Mutating a minibinder against a bacterial MIP18 family-like domain

A tryptophan in the C-terminal tail of the target, a bacterial MIP18 family-like domain-containing protein, was the most distinctive residue of the site. A 92-residue helical minibinder was modelled against it and the neighbouring loops. Every structure and outcome described here was computed, and no binding was measured.

Target sequence: MVAEKEVWEALKQVIDPELGVNIVDLGLVYEVHCTPEGRVQVKMTMTTPACPLSRYLTDAVEAALWRLDGVSAVDVQLVWDPPWHAGMMTEEAKRALGWIR

Starting binder sequence: SRRVKRSVERLLRQIEEIARAEGREEDVEEGVRIIREFLREEEYSRRDPRMLRTLNIALYSWVDAYRKGSMSFEEIVEGLNELKDWIERRPR

Predicted complex (target, then binder):
């Protein structure tokens, strides 16, 4: 069995190489669900629909999740609704970019 | 670089079109002007290209979200004010 907290922490290790900020603080992860059987389901998006790094990022997410103890299956779903926007970033992400103090 | 600069300029024109349709051109005027000034300076100085890419991504995301009905015009104005403040604080 995998705890959602551990999934969120693993996802925070995945860095968007364009912005240099983890995908959780960028607001790219919309949903996390873990089943008792150890299936981990993630709904995530990209900063733009035509992002050439989408395969890279989904592969990185899958790899990060497979490293967790108790994982039996990983399902990463790209979604486009709602469309991501920069207002979805945490204050931490904005500070890392220099956007705010 | 030049491609990203052209994209930002196009997105600024789209924001001006949105503001015109809203009857609120004045609300975006200063933010758009400050970003255009930044684009001119970037052409003549070697700056961190991450800032230009970040501007492009943010502007694209606001225009796209607004057109899809998931972001309000007020949120665009708020975001432009954050970008304006960011540009004004940048190191020389």
């Amino acid at each position: 069995m995998v705890a959602e907290k551990e999934v969120w922490e693993a996802l925070k290790q995945v860095i968007d190489p364009e912005l240099g900020v983890n995908i959780v603080d960028l607001g790219l992860v919309y949903e996390v669900h873990c089943t008792p059987e150890g299936r981990v389901q993630v709904k995530m998006t990209m900063t733009t629909p035509a992002c050439p790094l989408s395969r890279y990022l989904t592969d990185a997410v899958e790899a990060a999740l497979w490293r967790l103890d108790g994982v039996s299956a990983v399902d990463v779903q790209l979604v486009w609704d709602p469309p991501w926007h920069a207002g979805m970033m945490t204050e931490e992400a904005k500070r890392a970019l220099g956007w705010i103090r | 670089s030049r491609r990203v600069k052209r994209s930002v300029e196009r997105l600024l024109r789209q924001i001006e079109e949105i503001a015109r349709a809203e009857g609120r051109e004045e609300d975006v005027e200063e933010g758009v002007r400050i970003i255009r000034e930044f684009l001119r300076e970037e052409e003549y100085s070697r700056r961190d290209p991450r800032m230009l890419r970040t501007l492009n991504i943010a502007l694209y995301s606001w225009v796209d979200a607004y057109r899809k009905g998931s972001m309000s015009f007020e949120e665009i104005v708020e975001g432009l004010n954050e970008l304006k403040d960011w540009i004004e604080r940048r190191p020389r």

That tryptophan was target W99, and binder A58, W62, L83 and W86 gathered around it in the starting model. The binder's helix 3 also ran past target L19 and the loop from P83 to H85, while helix 4 met target K94 and the tail. Each mutant was made from the best design so far, called the reference, and compared with it. Mutated positions always belong to the binder.

1. The mutant with A65->V and R89->E was a poorer predicted binder than the starting design. A65, on helix 3, had packed against target H85. R89, on helix 4, had hydrogen-bonded to the backbone of target G98 and W99 while lying close to the like charge of R101. Glutamate might have complemented R101, but its side chain cannot donate hydrogen bonds as arginine does, and valine needs more room than alanine. The mutant could not be placed with confidence, so either explanation remained possible.

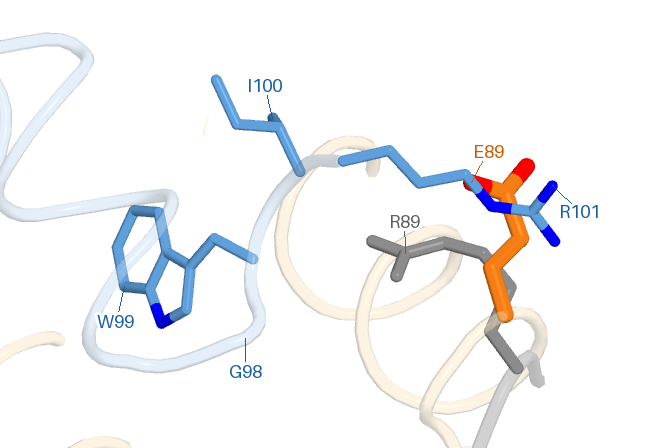
The R89->E mutation near target G98, W99, I100 and R101, with the old side chain in gray, the new one in orange and target residues in blue. The close-ups each come from a single predicted structure, whose polar contacts are dashed; some don't hold up in repeat predictions, and the text doesn't count them.

2. W62->Y came out far ahead in the prediction. The tryptophan, on helix 3, had packed against target A86 and W99, whereas the tyrosine kept only the A86 contact. Binder Y60 also lost its contact with target T48. Those losses did not explain the gain, although a smaller aromatic ring may have let the other side chains settle more comfortably around W99. This mutant became the reference.

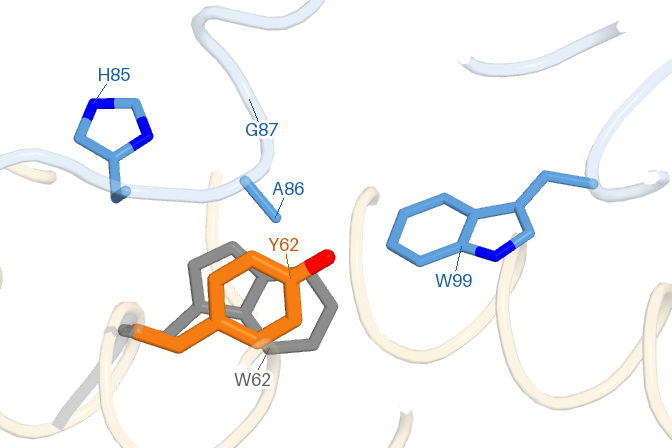
The W62->Y mutation with target H85, A86, G87 and W99.

3. Together, R47->E and M71->I were predicted to be beneficial. Position 47, in a loop, had no persistent contact with the target as either residue. Position 71, in the loop between helices 3 and 4, packed on target H85 before and after. Isoleucine is less flexible than methionine and may have offered the histidine ring a firmer surface, but the charge reversal at 47 could also have contributed. Both mutations were carried forward.

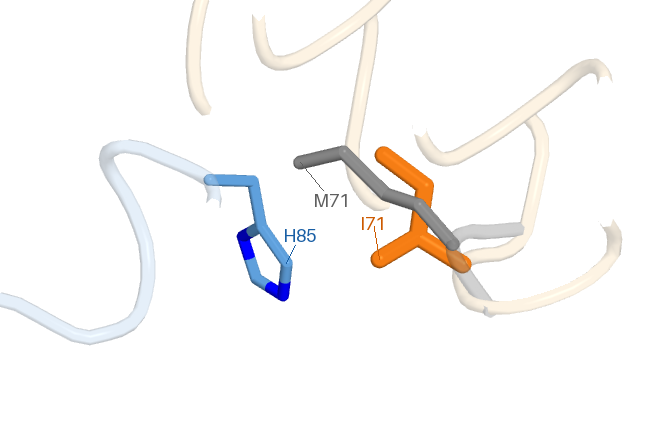
The M71->I mutation beside target H85.

4. With R50->L and W86->F, predicted affinity was much lower. R50, on helix 3, had made no lasting target contact, and the leucine gained one with target L19. On helix 4, phenylalanine packed against target G98 and W99 as the tryptophan had. The contacts alone therefore gave no reason for the drop. The smaller ring and missing indole NH at 86 were plausible causes, but this pair could not separate them from the effect of the leucine.

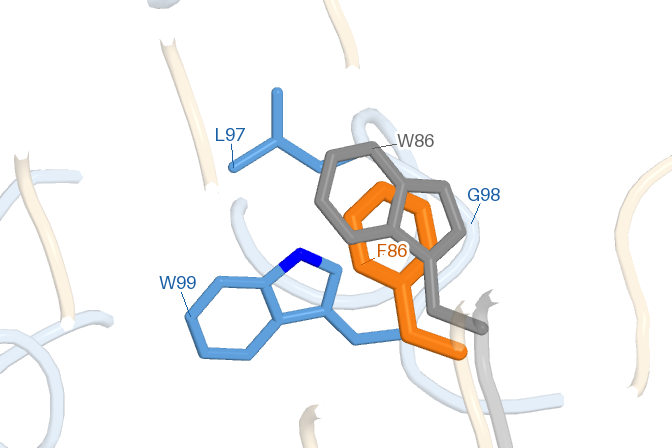
The W86->F mutation with target L97, G98 and W99.

5. E82->D combined with W86->V, both on helix 4, fell far behind in the prediction. E82 had packed on target K94 and formed a salt bridge with it, whereas aspartate, shorter by a methylene, only grazed the lysine. Valine at 86 still touched target W99 but no longer reached G98. Elsewhere, binder R50 gained a hydrogen bond to the backbone of target L19, and binder R89 was no longer near target R101. Neither change apparently made up for shortening both side chains.

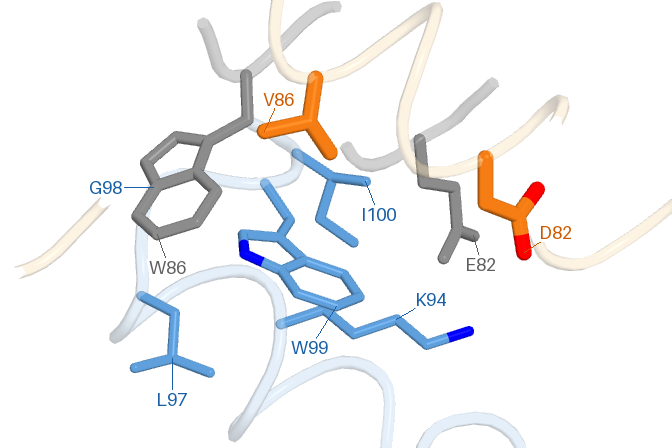
The W86->V and E82->D mutations with target K94, L97, G98, W99 and I100.

6. The pair R50->H and S70->P was predicted to be neutral. The histidine brushed target L19 and L97, where the arginine had held no steady contact. In the loop after helix 3, proline packed on target P83 just as serine had, suggesting that this contact did not depend on a hydroxyl. The reference stayed as it was.

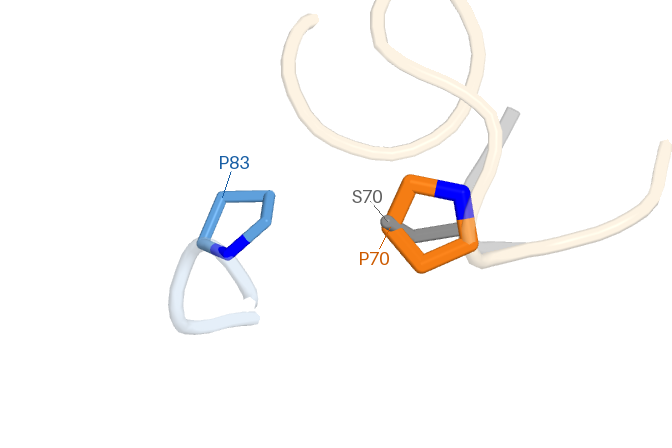
The S70->P mutation beside target P83.

7. R50->I with T54->S gave a poorer predicted binder. Like the arginine, isoleucine at 50 found no stable partner on the target. T54, one turn along helix 3, had packed on both target L19 and W99, and serine made only glancing contact with them. The threonine methyl group probably helped fill the space between those hydrophobic side chains, although a cost from the isoleucine could not be excluded.

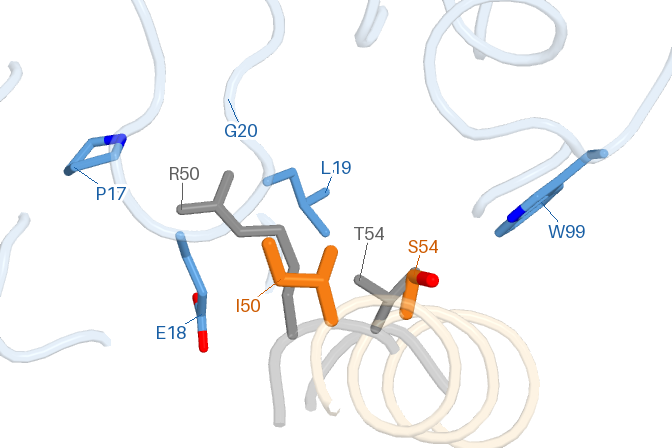
The T54->S and R50->I mutations with target P17, E18, L19, G20 and W99.

8. Pairing R50->H with L83->K was predicted to be strongly deleterious. L83, on helix 4, had packed against target W99, while R50 had contributed no regular contact. The mutant had no reliable pose from which to read new contacts. Since the same histidine had been tolerated in mutant 6, suspicion fell mainly on the lysine, which would have brought a charge into the hydrophobic surroundings of W99.

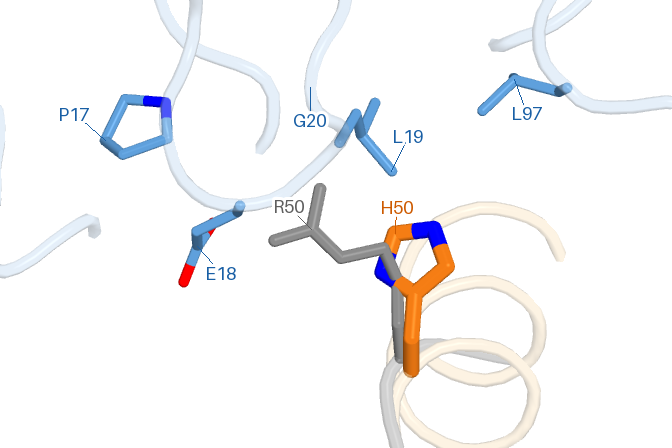
The R50->H mutation, laid onto the reference pose, with target P17, E18, L19, G20 and L97.

9. Predicted affinity dropped sharply with S61->D and R89->Q. S61, on helix 3, had sat against target W84 and H85 and hydrogen-bonded to the backbone of A86. R89 had bonded to the backbone of target G98 and W99. A larger, charged aspartate would plausibly fit badly in the serine's close quarters, and glutamine has less reach than arginine. The binding mode was too uncertain to confirm either idea.

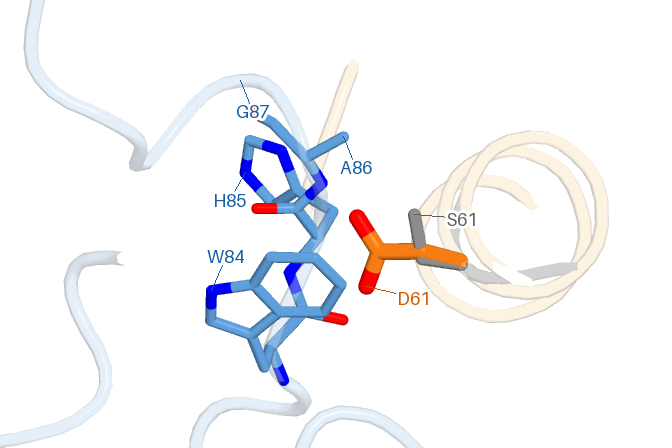
The S61->D mutation, superimposed on the reference pose, with target W84, H85, A86 and G87.

10. The mutant carrying R53->N and Y62->K, both on helix 3, was a much poorer predicted binder. R53 had formed a salt bridge with target E18 in the starting design, but in the reference it made only marginal contact. Y62 had packed on target A86. No trustworthy pose emerged. Exchanging that aromatic ring for a flexible, charged chain seemed the larger disturbance, though the loss of positive charge near E18 may also have counted.

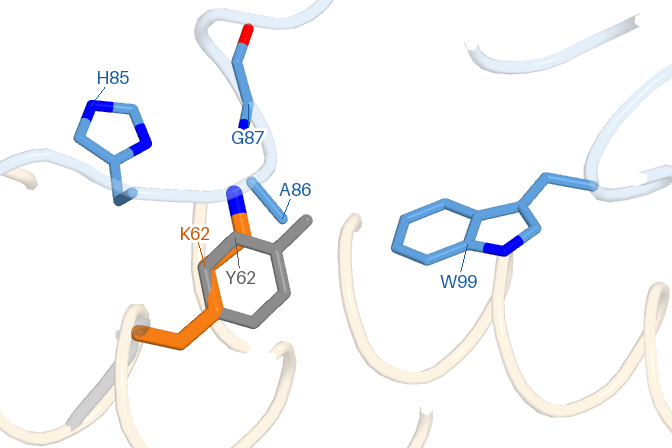
The Y62->K mutation, placed on the reference pose, with target H85, A86, G87 and W99.

11. I76->L left predicted affinity essentially unchanged. This helix 4 position had no sustained contact with the target as either isoleucine or leucine. An exchange between hydrophobic residues of the same size was apparently easy for the binder to absorb, but it offered no advantage and was not kept.

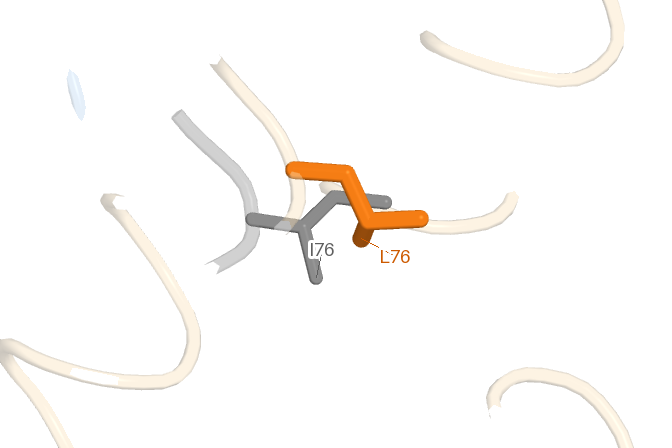
The I76->L mutation, with no target residue close enough to be drawn.

12. I87->V came out level with the reference in the prediction. Although it followed binder W86 directly on helix 4, neither isoleucine nor valine engaged the target consistently. Removing a methyl group here seemed to matter little, and the isoleucine stayed.

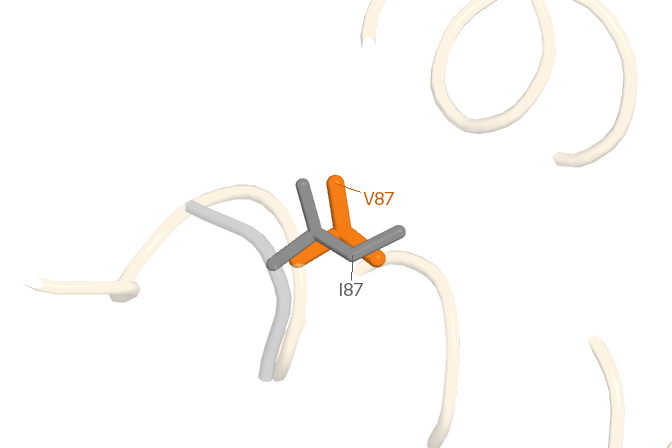
The I87->V mutation, with no target residue near enough to show.

13. With Y60->G and D64->N, both on helix 3, predicted affinity was higher. Y60 had packed on target P49, and glycine gave up that contact. Position 64 lightly touched target P83 as both aspartate and asparagine. The contacts did not account for the improvement, and glycine usually destabilizes a helix. Removing a bulky ring or a negative charge may have eased the approach to the target's loops, but neither mutation was tested alone. Both entered the new reference.

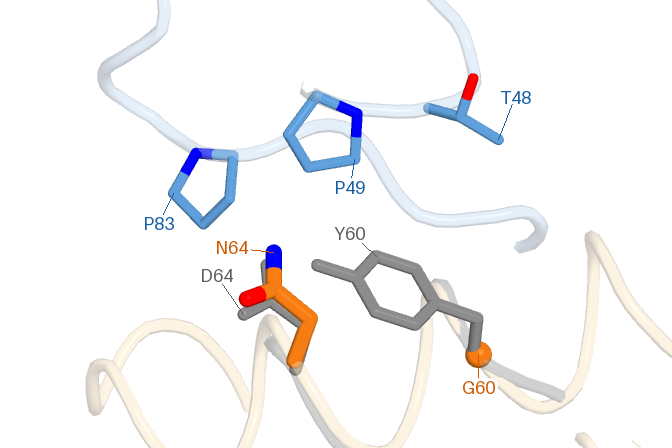
The Y60->G and D64->N mutations with target T48, P49 and P83.

14. L83->N was predicted to be deleterious. The leucine had packed against target W99, which the polar asparagine scarcely reached, and binder I57 also lost its contact with target E18. This single mutation supported the reading of mutant 8: position 83 appeared to need a nonpolar side chain to lie against the indole ring.

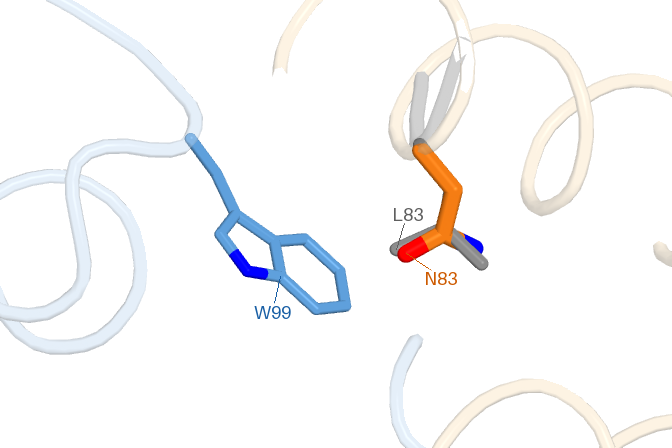
The L83->N mutation beside target W99.

15. On its own, W86->F came out behind in the prediction. In this reference, the tryptophan hydrogen-bonded to the backbone of target G98 and packed on W99. Phenylalanine packed against both residues, but it has no side-chain donor and the hydrogen bond disappeared. The indole thus seemed valuable for its NH as well as its surface. The penalty was smaller than in mutant 4, which had also carried R50->L and came from an earlier reference.

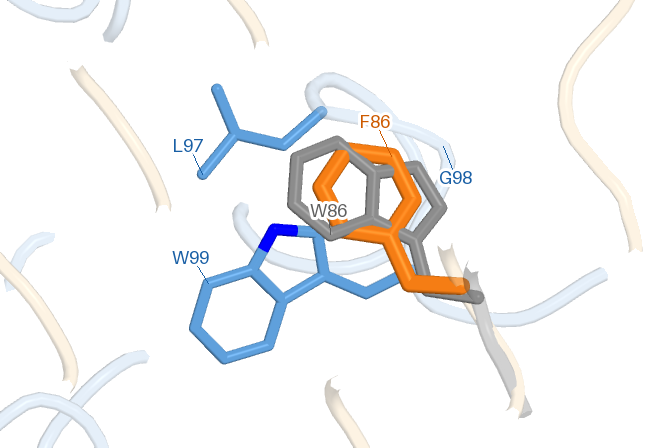
The W86->F mutation alone, with target L97, G98 and W99.

16. The combination of I57->F and E82->D was a far poorer predicted binder. I57, on helix 3, had nestled against target E18, L19 and W84, while E82 had packed on target K94 and W99 and formed the salt bridge with K94. The mutant could not be docked convincingly. Phenylalanine may have been too bulky for the isoleucine's place, and aspartate had already fallen short of that salt bridge in mutant 5, so both could have contributed.

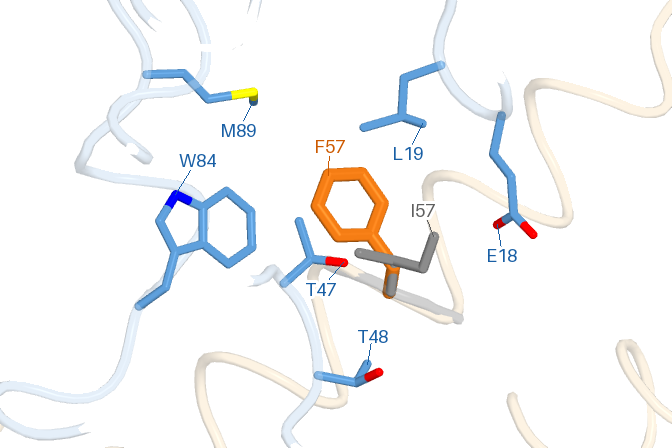
The I57->F mutation, overlaid on the reference pose, with target E18, L19, T47, T48, W84 and M89.

17. A65->V with W86->L was predicted to be highly deleterious. A65 had rested against target H85, and W86 had supplied the hydrogen bond to target G98 and packing on W99. Leucine could provide neither that bond nor an aromatic face. As in mutant 1, which also had valine at 65, the pose was uncertain. That hinted at crowding against H85, but the valine was never tested by itself.

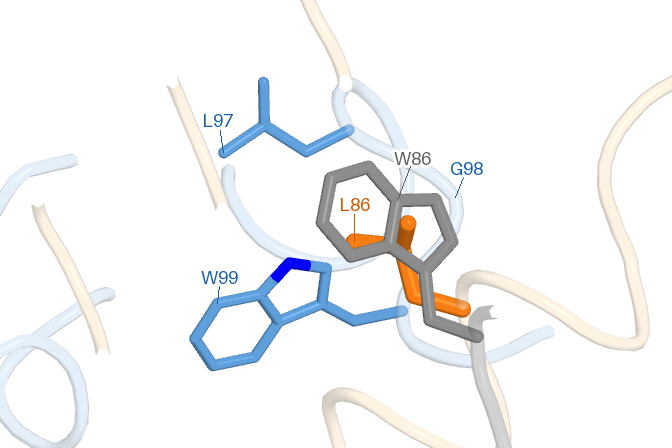
The W86->L mutation, set on the reference pose, with target L97, G98 and W99.

18. R89->M was neutral in the prediction. The arginine had hydrogen-bonded to the backbone of target W99 while sitting close to target R101, and methionine only skimmed those residues. Losing the hydrogen bond may have been offset by relief of charge repulsion, or neither may have mattered much. Arginine was evidently dispensable in this background, which argued against blaming its loss alone for mutants 1 and 9. The reference was retained.

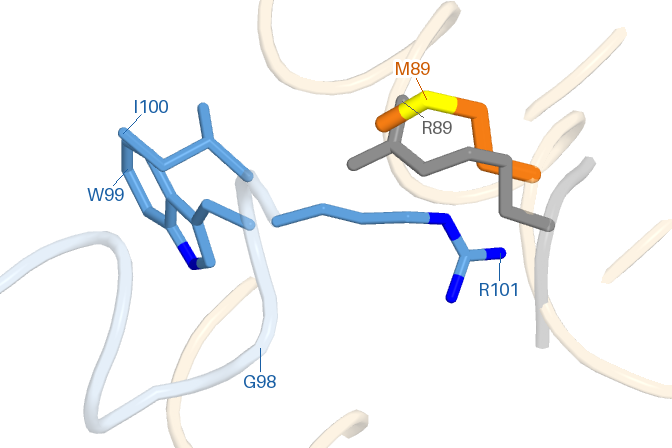
The R89->M mutation with target G98, W99, I100 and R101.

The best design overall was mutant 13, a far better predicted binder than the start, with a confidently modelled interface. It carried R47->E, Y60->G, W62->Y, D64->N and M71->I.

Final binder sequence: SRRVKRSVERLLRQIEEIARAEGREEDVEEGVRIIREFLREEEYSREDPRMLRTLNIALGSYVNAYRKGSISFEEIVEGLNELKDWIERRPR

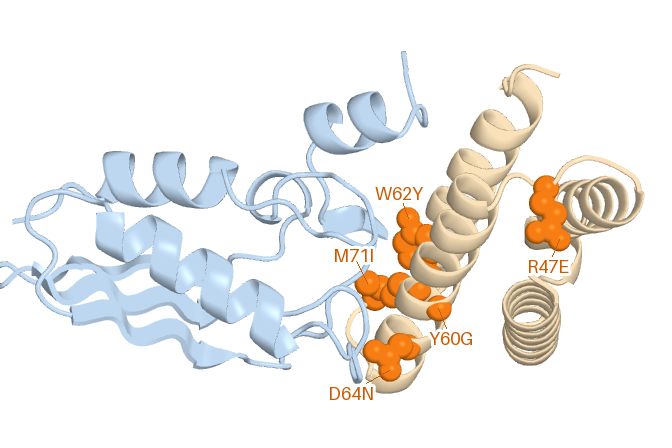
The whole final complex, with the target in pale blue, the binder in pale orange and the side chains that differ from the start as orange spheres.

For this target, the predictions favored a largely hydrophobic cradle for W99, built from binder T54, A58, L83 and W86. The clearest preferences were for leucine at 83 and for tryptophan at 86, which could also bond to the backbone of target G98. Beside them, glutamate at 82 had the length to pair with target K94.

Along helix 3, the favored design placed I57 against target E18, L19 and W84, a small serine at 61 bonded to the backbone of target A86, and alanine at 65 against target H85. These preferences were less certain, because the alternatives came paired with other mutations. Tyrosine at 62, packing on target H85 and A86, was strongly favored over tryptophan. Binder I71 also covered H85, while K68 and S70 met target P83. Positions 70, 76, 87 and 89 tolerated some change, and the ring at 60 could be spared.

The predictions argued against polar or charged residues at 83 and smaller side chains at 86. More tentatively, they disfavored shortening 54 or 82, enlarging 57 or 65, and introducing charge at 61 or 62.